Scientist: A tyrosine stands out among the strands of our target, a DUF2283 domain-containing protein from Alphaproteobacteria.

The target: MKLSYDPKANVAYIRLRERRGDVETLEITADFFVDIDETGAVCGIELLNANEQLVAGDDGRLVFVNQMNGESGELRVA

The starting nanobody: EVQLVESGGGLVQAGGSLRLSCVASGIDRMTMPKAWYRQPPGNERDWVATIMELQMHNADSVKGRFTVSRDNAKNTLYLQMNSLEPEDTATYYCWDQGYFIWGQGTLVTVSS

The predicted pose of the binder on its target:
Amino acid sequence: MKLSYDPKANVAYIRLRERRGDVETLEITADFFVDIDETGAVCGIELLNANEQLVAGDDGRLVFVNQMNGESGELRVA
Amino acid sequence: EVQLVESGGGLVQAGGSLRLSCVASGIDRMTMPKAWYRQPPGNERDWVATIMELQMHNADSVKGRFTVSRDNAKNTLYLQMNSLEPEDTATYYCWDQGYFIWGQGTLVTVSS
């Protein structure tokens, strides 16, 4: 799973899995798009206005938490 | 194997124009987000323009001068650069956000 975030472009992309075949993109909202491969699986998420969507609620940080073992990590994205 | 190959760079006089191409291989369509970045000599790689499925976005420094487009039949991403300035001198890279890969780059030199 990969996240690419460009705050200057104000866009982000989350690759959930490697695509299989061609991709069709569906608009969920004006700022949120979903990429679906030929198997019907979601392979990626396109985020516009990413500065508002990714970081506004967590003081400019992306937080990961593993609830099984309490492990956590953060990336400062702003 | 997915690869991106940029071309169309060269030496051009200020005020001139160039069109860069980024040919993708190993995929059938250019429907995933693609972008152009540039790296001026001795500086960090910086964002130029992004094309999404339904829209495009440009950096302020190139707004009105550069246009990104794509041709799905040729699996090619284009960057049309007009009104070039010496500050536009850089190696230009194509970026595929879906595959998380870079091209090898093409050098653009703008002389005064």

What should I know about the site around that tyrosine, Y13?

Colleague: It mixes hydrophobic residues such as V11, F33 and L48 with charged ones such as R15, R19 and E46. All structures and binding outcomes here come from computation, not measurement. Numbering is sequential along each chain; swapped residues are the nanobody's, and their partners the target's. Each mutant is compared with the baseline, the best design so far.

Scientist: The starting nanobody has no reliable placement, so no contacts to lose. What does M52W/E53I/Y99W do, across CDR2 and CDR3?

Colleague: It ranks lower. The mutant has no reliable placement either, so contacts cannot explain the drop.

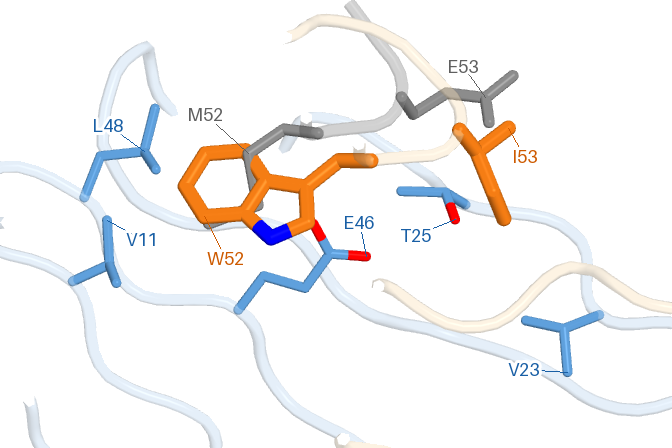
M52W and E53I near target V11, E46 and L48, with old side chains gray, new ones orange and target residues blue. The close-ups each come from a single predicted structure, whose polar contacts are dashed; only those that persist from model to model count as bonds in the text.

Scientist: And T31Y/Q97V/Y99E, which puts an aromatic ring in CDR1 and an acid in CDR3?

Colleague: Predicted affinity is about the same, and the pose remains uncertain.

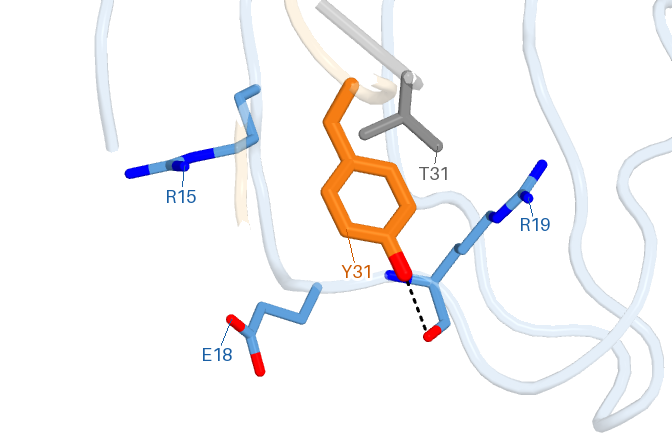
T31Y near target R15, E18 and R19, with the old binder overlaid on the new pose.

Scientist: What about T31I/M52D/Y99F, with the acid in CDR2?

Colleague: It scores level with the baseline, still without a dependable fit.

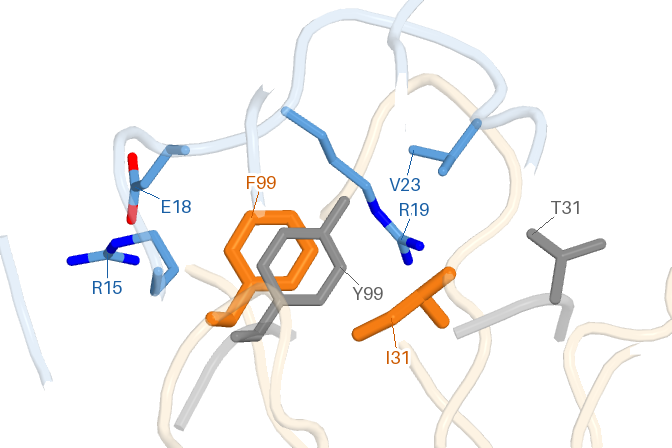
Y99F and T31I near target R15, R19 and V23.

Scientist: Suppose M52A alone trims that methionine?

Colleague: The ranking hardly moves. With neither design convincingly docked, that says little about the methionine.

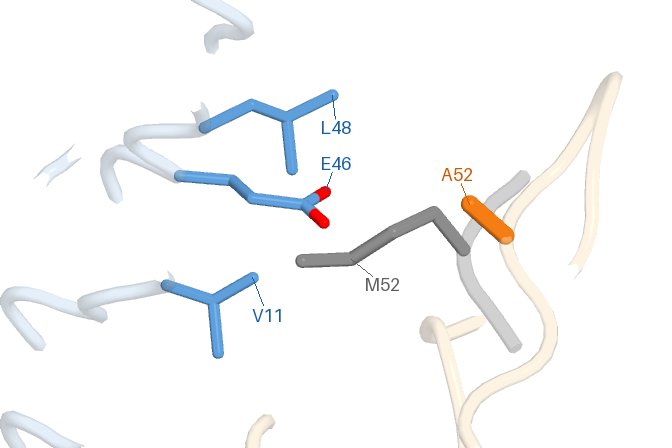
M52A near target V11, E46 and L48.

Scientist: G98R gives a CDR3 glycine a long, positive side chain. The result?

Colleague: It scores below the baseline. There are no trustworthy contacts to consult, but the loop may need glycine's small size or backbone freedom.

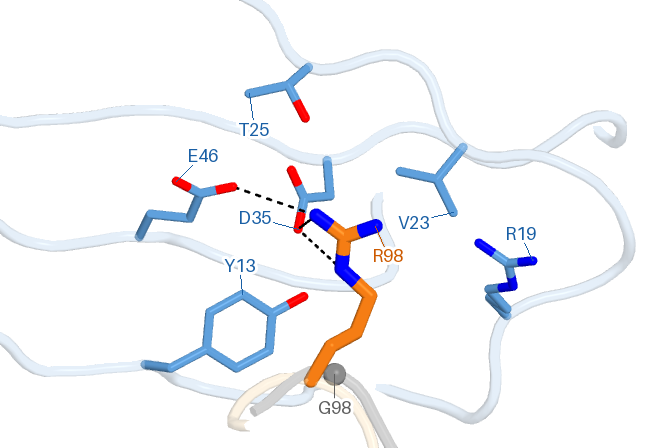
G98R near target Y13, R19 and E46.

Scientist: How does T50W/Q97P fare, replacing polar residues in CDR2 and CDR3, neither with an established partner?

Colleague: It ranks higher and becomes the baseline. A credible pose appears, with W50 against D6 and V11, and P97 against Y13. The broad indole and compact proline ring probably cover exposed strand surface, though their shares cannot be separated.

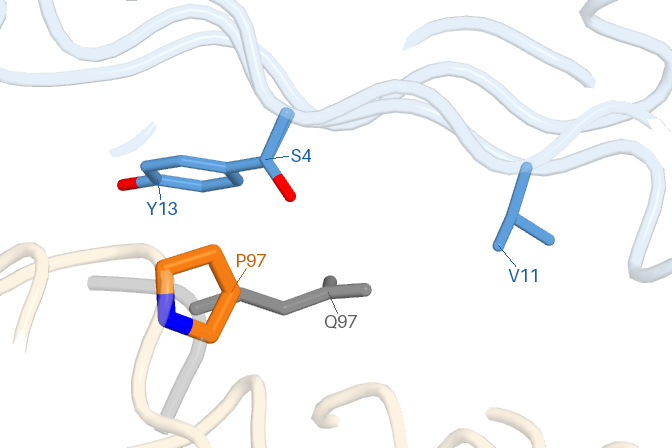
Q97P near target S4, V11 and Y13.

Scientist: In that pose, CDR1's M32 makes a backbone hydrogen bond to R19. What happens with M32T?

Colleague: Predicted affinity is essentially unchanged, so M32 stays. Threonine rests against R19 and V23, perhaps an even trade for the bond.

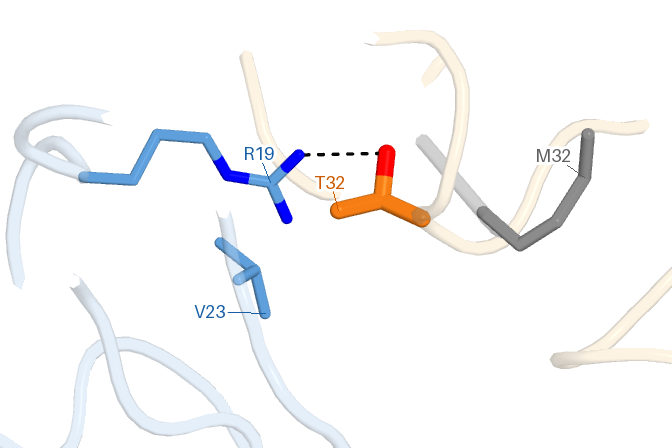
M32T near target R19 and V23.

Scientist: W50 covers D6 and V11, P97 meets Y13, and CDR3's F100 lies along K2, L3 and S4. What about W50R/P97L/F100Y?

Colleague: It ranks far lower, and the pose becomes unreliable. Arginine may be a poor cover for hydrophobic V11, but three contacting residues change together.

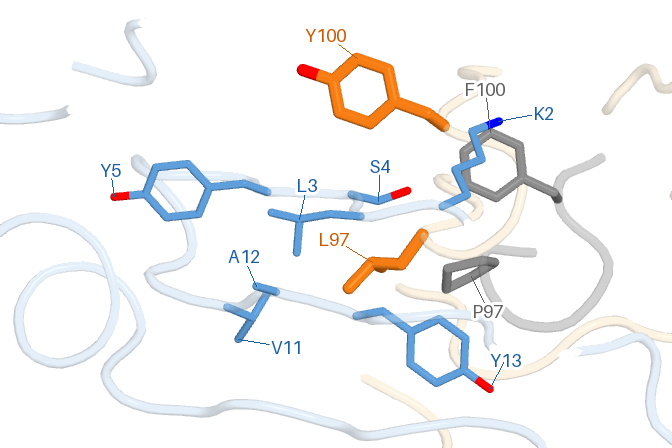
P97L and F100Y near target K2, S4 and Y13.

Scientist: CDR2's L54 leans on F33. How does L54D do?

Colleague: It scores about level. Aspartate finds no lasting partner, and the nanobody's R29 loses its salt bridge to D22. Apparently neither contact is essential here.

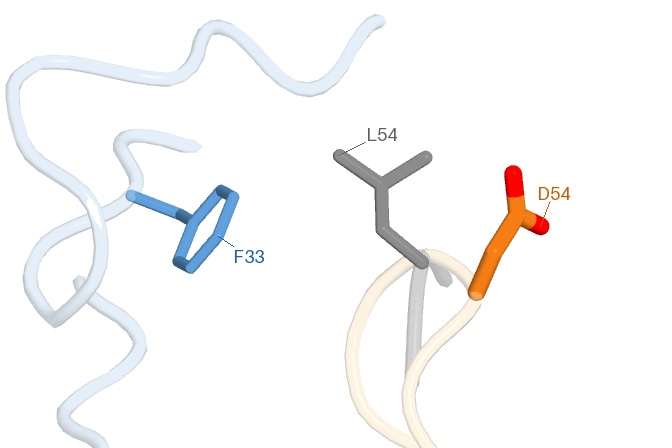
L54D near target F33.

Scientist: CDR1's P33 touches Y13, as does P97. What follows from P33I/P97L?

Colleague: The modelled interface deteriorates, leaving no dependable pose. The prolines may shape the loops around Y13, but this pair cannot show which matters.

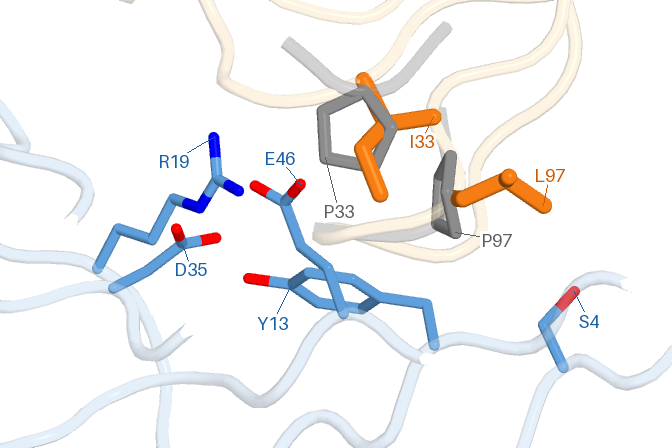
P97L and P33I near target S4, Y13 and E46, with the mutant overlaid on the earlier pose.

Scientist: W50Y/F100W keeps aromatic rings over D6 and V11, and along K2 to S4. How does it compare?

Colleague: It ranks alongside the baseline. Y50 retains V11 and W100 retains all three neighbours, suggesting some latitude in ring size. The nanobody's W95 loses its hydrogen bond to S4, and its D28 approaches the like-charged D22.

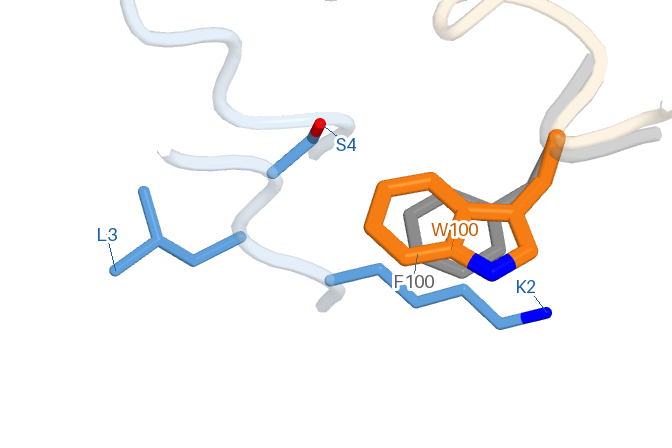
F100W near target K2, L3 and S4.

Scientist: L54 touches F33, Y99 touches R19, and F100 spans K2 to S4. What of L54Q/Y99W/F100P?

Colleague: Predicted affinity holds roughly steady. Q54 only grazes T25, W99 brushes K2, R15 and E18, and P100 keeps just K2. The hydrogen bond to S4 passes from the nanobody's W95 to its P97 backbone, so CDR3 seems able to adjust.

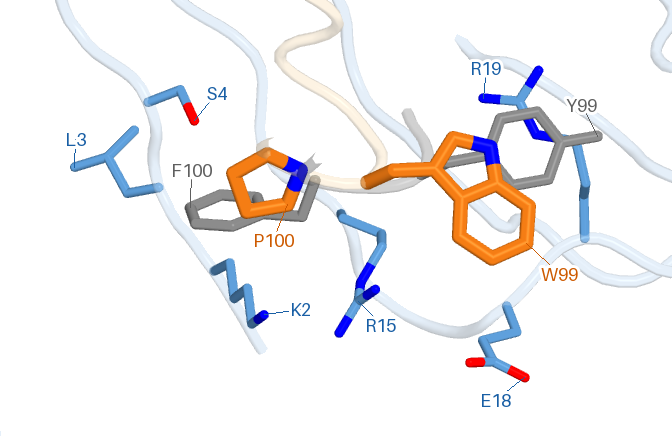
F100P and Y99W near target K2, S4, R15 and R19.

Scientist: M52 now lies against V11, E46 and L48, while G98 skims Y13, R15 and R19. And M52A/G98A?

Colleague: That mutant ranks lower and cannot be placed with confidence. Lost methionine packing or a more constrained CDR3 could each be responsible. The earlier neutral M52A had no settled interface to disturb.

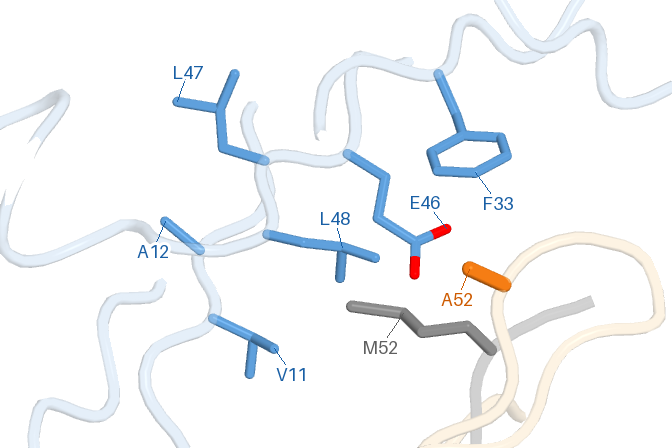
M52A near target V11, E46 and L48.

Scientist: In CDR1, D28 has no steady partner and T31 grazes R19, while W50 covers D6 and V11. What does D28G/T31L/W50T give?

Colleague: Predicted affinity is lower, and the pose is uncertain again. Threonine may be too small to cover V11, although the CDR1 swaps could contribute.

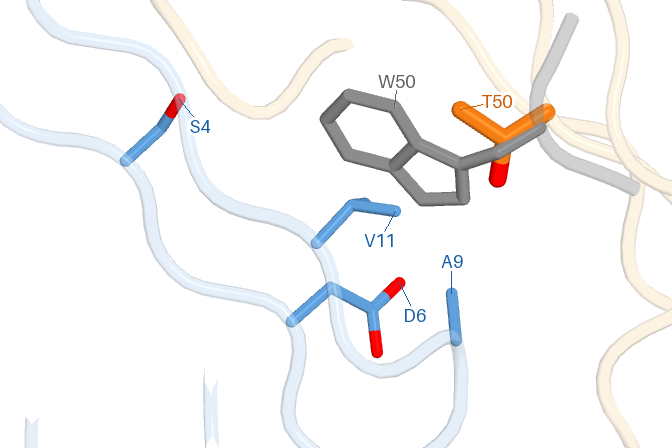
W50T near target D6, A9 and V11.

Scientist: How about T31V/P97L, at the light R19 contact and the Y13 contact?

Colleague: It scores about the same. V31 settles against R19, and L97 against S4 and Y13. The nanobody's W50 gains A12 and its Y99 gains E18, while its W95 loses the S4 bond. Leucine can evidently serve at 97, which points suspicion at its companions in the earlier mutants.

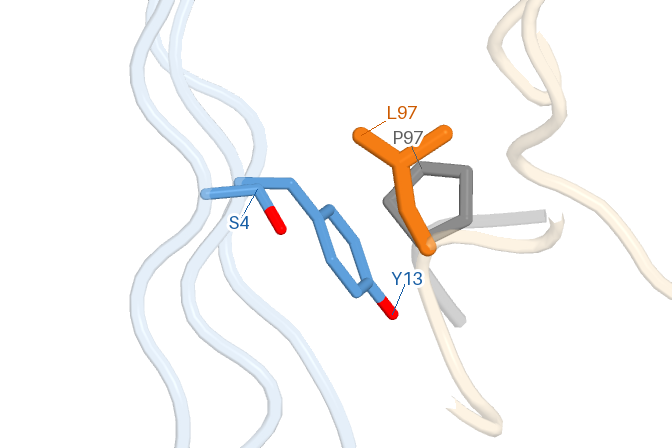
P97L near target S4 and Y13.

Scientist: T31 and G98 both brush R19, G98 also skims Y13 and R15, and F100 follows K2 to S4. What comes of T31I/G98K/F100Y?

Colleague: The modelled interface deteriorates sharply, with no reliable placement left. Lysine could crowd the loop or repel those arginines. However, F100Y appears in both steep drops, so it cannot be cleared.

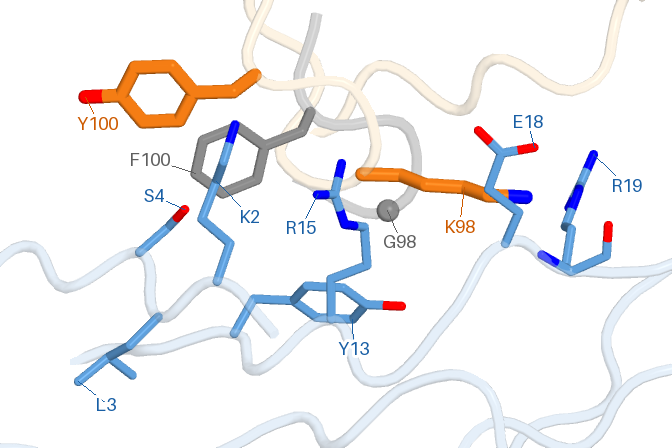
G98K and F100Y near target K2, Y13, R15 and R19.

Scientist: CDR2's Q55 makes only glancing contact with L48. What does Q55R do?

Colleague: Predicted affinity is higher, making this the baseline. R55 forms a salt bridge with E27 and lies against F33 and L48, so both its charged tip and long stem probably help. The nanobody's E53 backbone gains a hydrogen bond to E46, its H57 bonds to the backbone of A9, and the S4 bond shifts from its W95 to its P97 backbone.

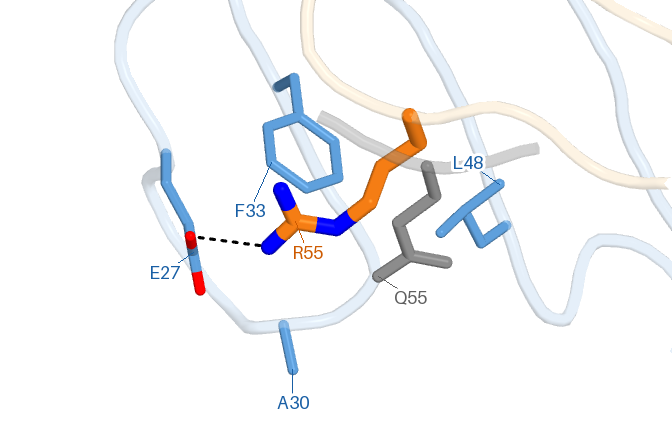
Q55R near target E27, F33 and L48.

Scientist: Here M32 just brushes Y13. E53 contacts T25 and E46, with that backbone bond, and Y99 lies against R15 and E18, hydrogen-bonding to the latter. What about M32T/E53A/Y99D?

Colleague: It scores above the baseline and replaces it. T32 meets R19 and V23, and the nanobody's T31 moves from R19 to D22 and V23. A53 keeps the backbone bond and nestles against F33 and L48. D99 forms a salt bridge with R15 and a backbone hydrogen bond to K2. Removing an acid beside E46 and adding one beside R15 plausibly improves the charge match, but no swap is isolated here, and M32T alone was neutral earlier.

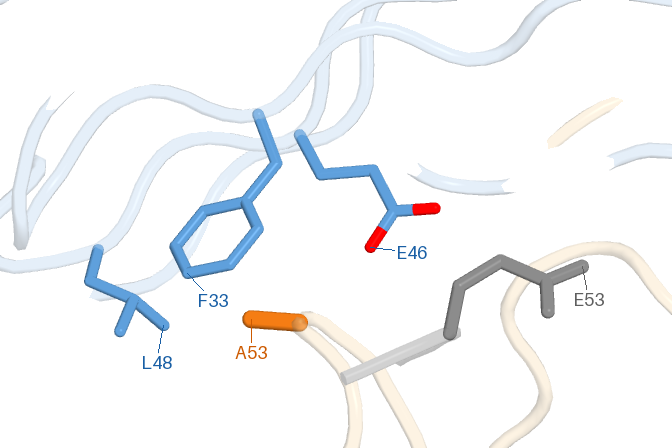
E53A near target F33, E46 and L48, with the old binder overlaid on the new pose.

Scientist: Which design comes out best overall?

Colleague: That one, carrying M32T/T50W/E53A/Q55R/Q97P/Y99D. It ranks far higher than the start, with moderate confidence in its predicted interface.

Its sequence: EVQLVESGGGLVQAGGSLRLSCVASGIDRMTTPKAWYRQPPGNERDWVAWIMALRMHNADSVKGRFTVSRDNAKNTLYLQMNSLEPEDTATYYCWDPGDFIWGQGTLVTVSS

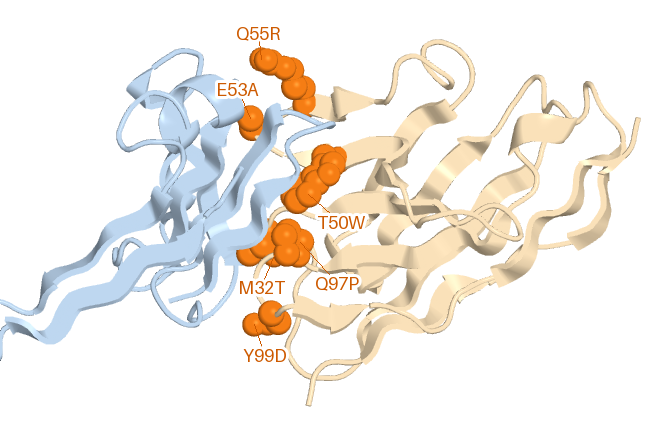
The final complex, with target pale blue, binder pale orange and side chains differing from the start as orange spheres.

Scientist: So what does this target want from a binder?

Colleague: The predictions favor nonpolar cover over its strands: an aromatic at nanobody position 50 on V11, methionine at 52 beside it, and proline at 33 with proline or leucine at 97 on Y13. Small A53 sits against F33 and L48, and F100 along K2 to S4. Arginine is favored at 55, although its contacts do not persist in the final model.

Around that core, they favor complementary charges. The nanobody's D99, D28, R29 and framework D46 pair with the target's R15, R19, D22 and K8, respectively, though none is shown to be essential.

They also favor keeping glycine at 98, since every mutant replacing it ranks lower. Arginine or threonine at 50, isoleucine at 33, alanine at 52 and tyrosine at 100 look best avoided, with the caveat that their losses all come in combination with other swaps.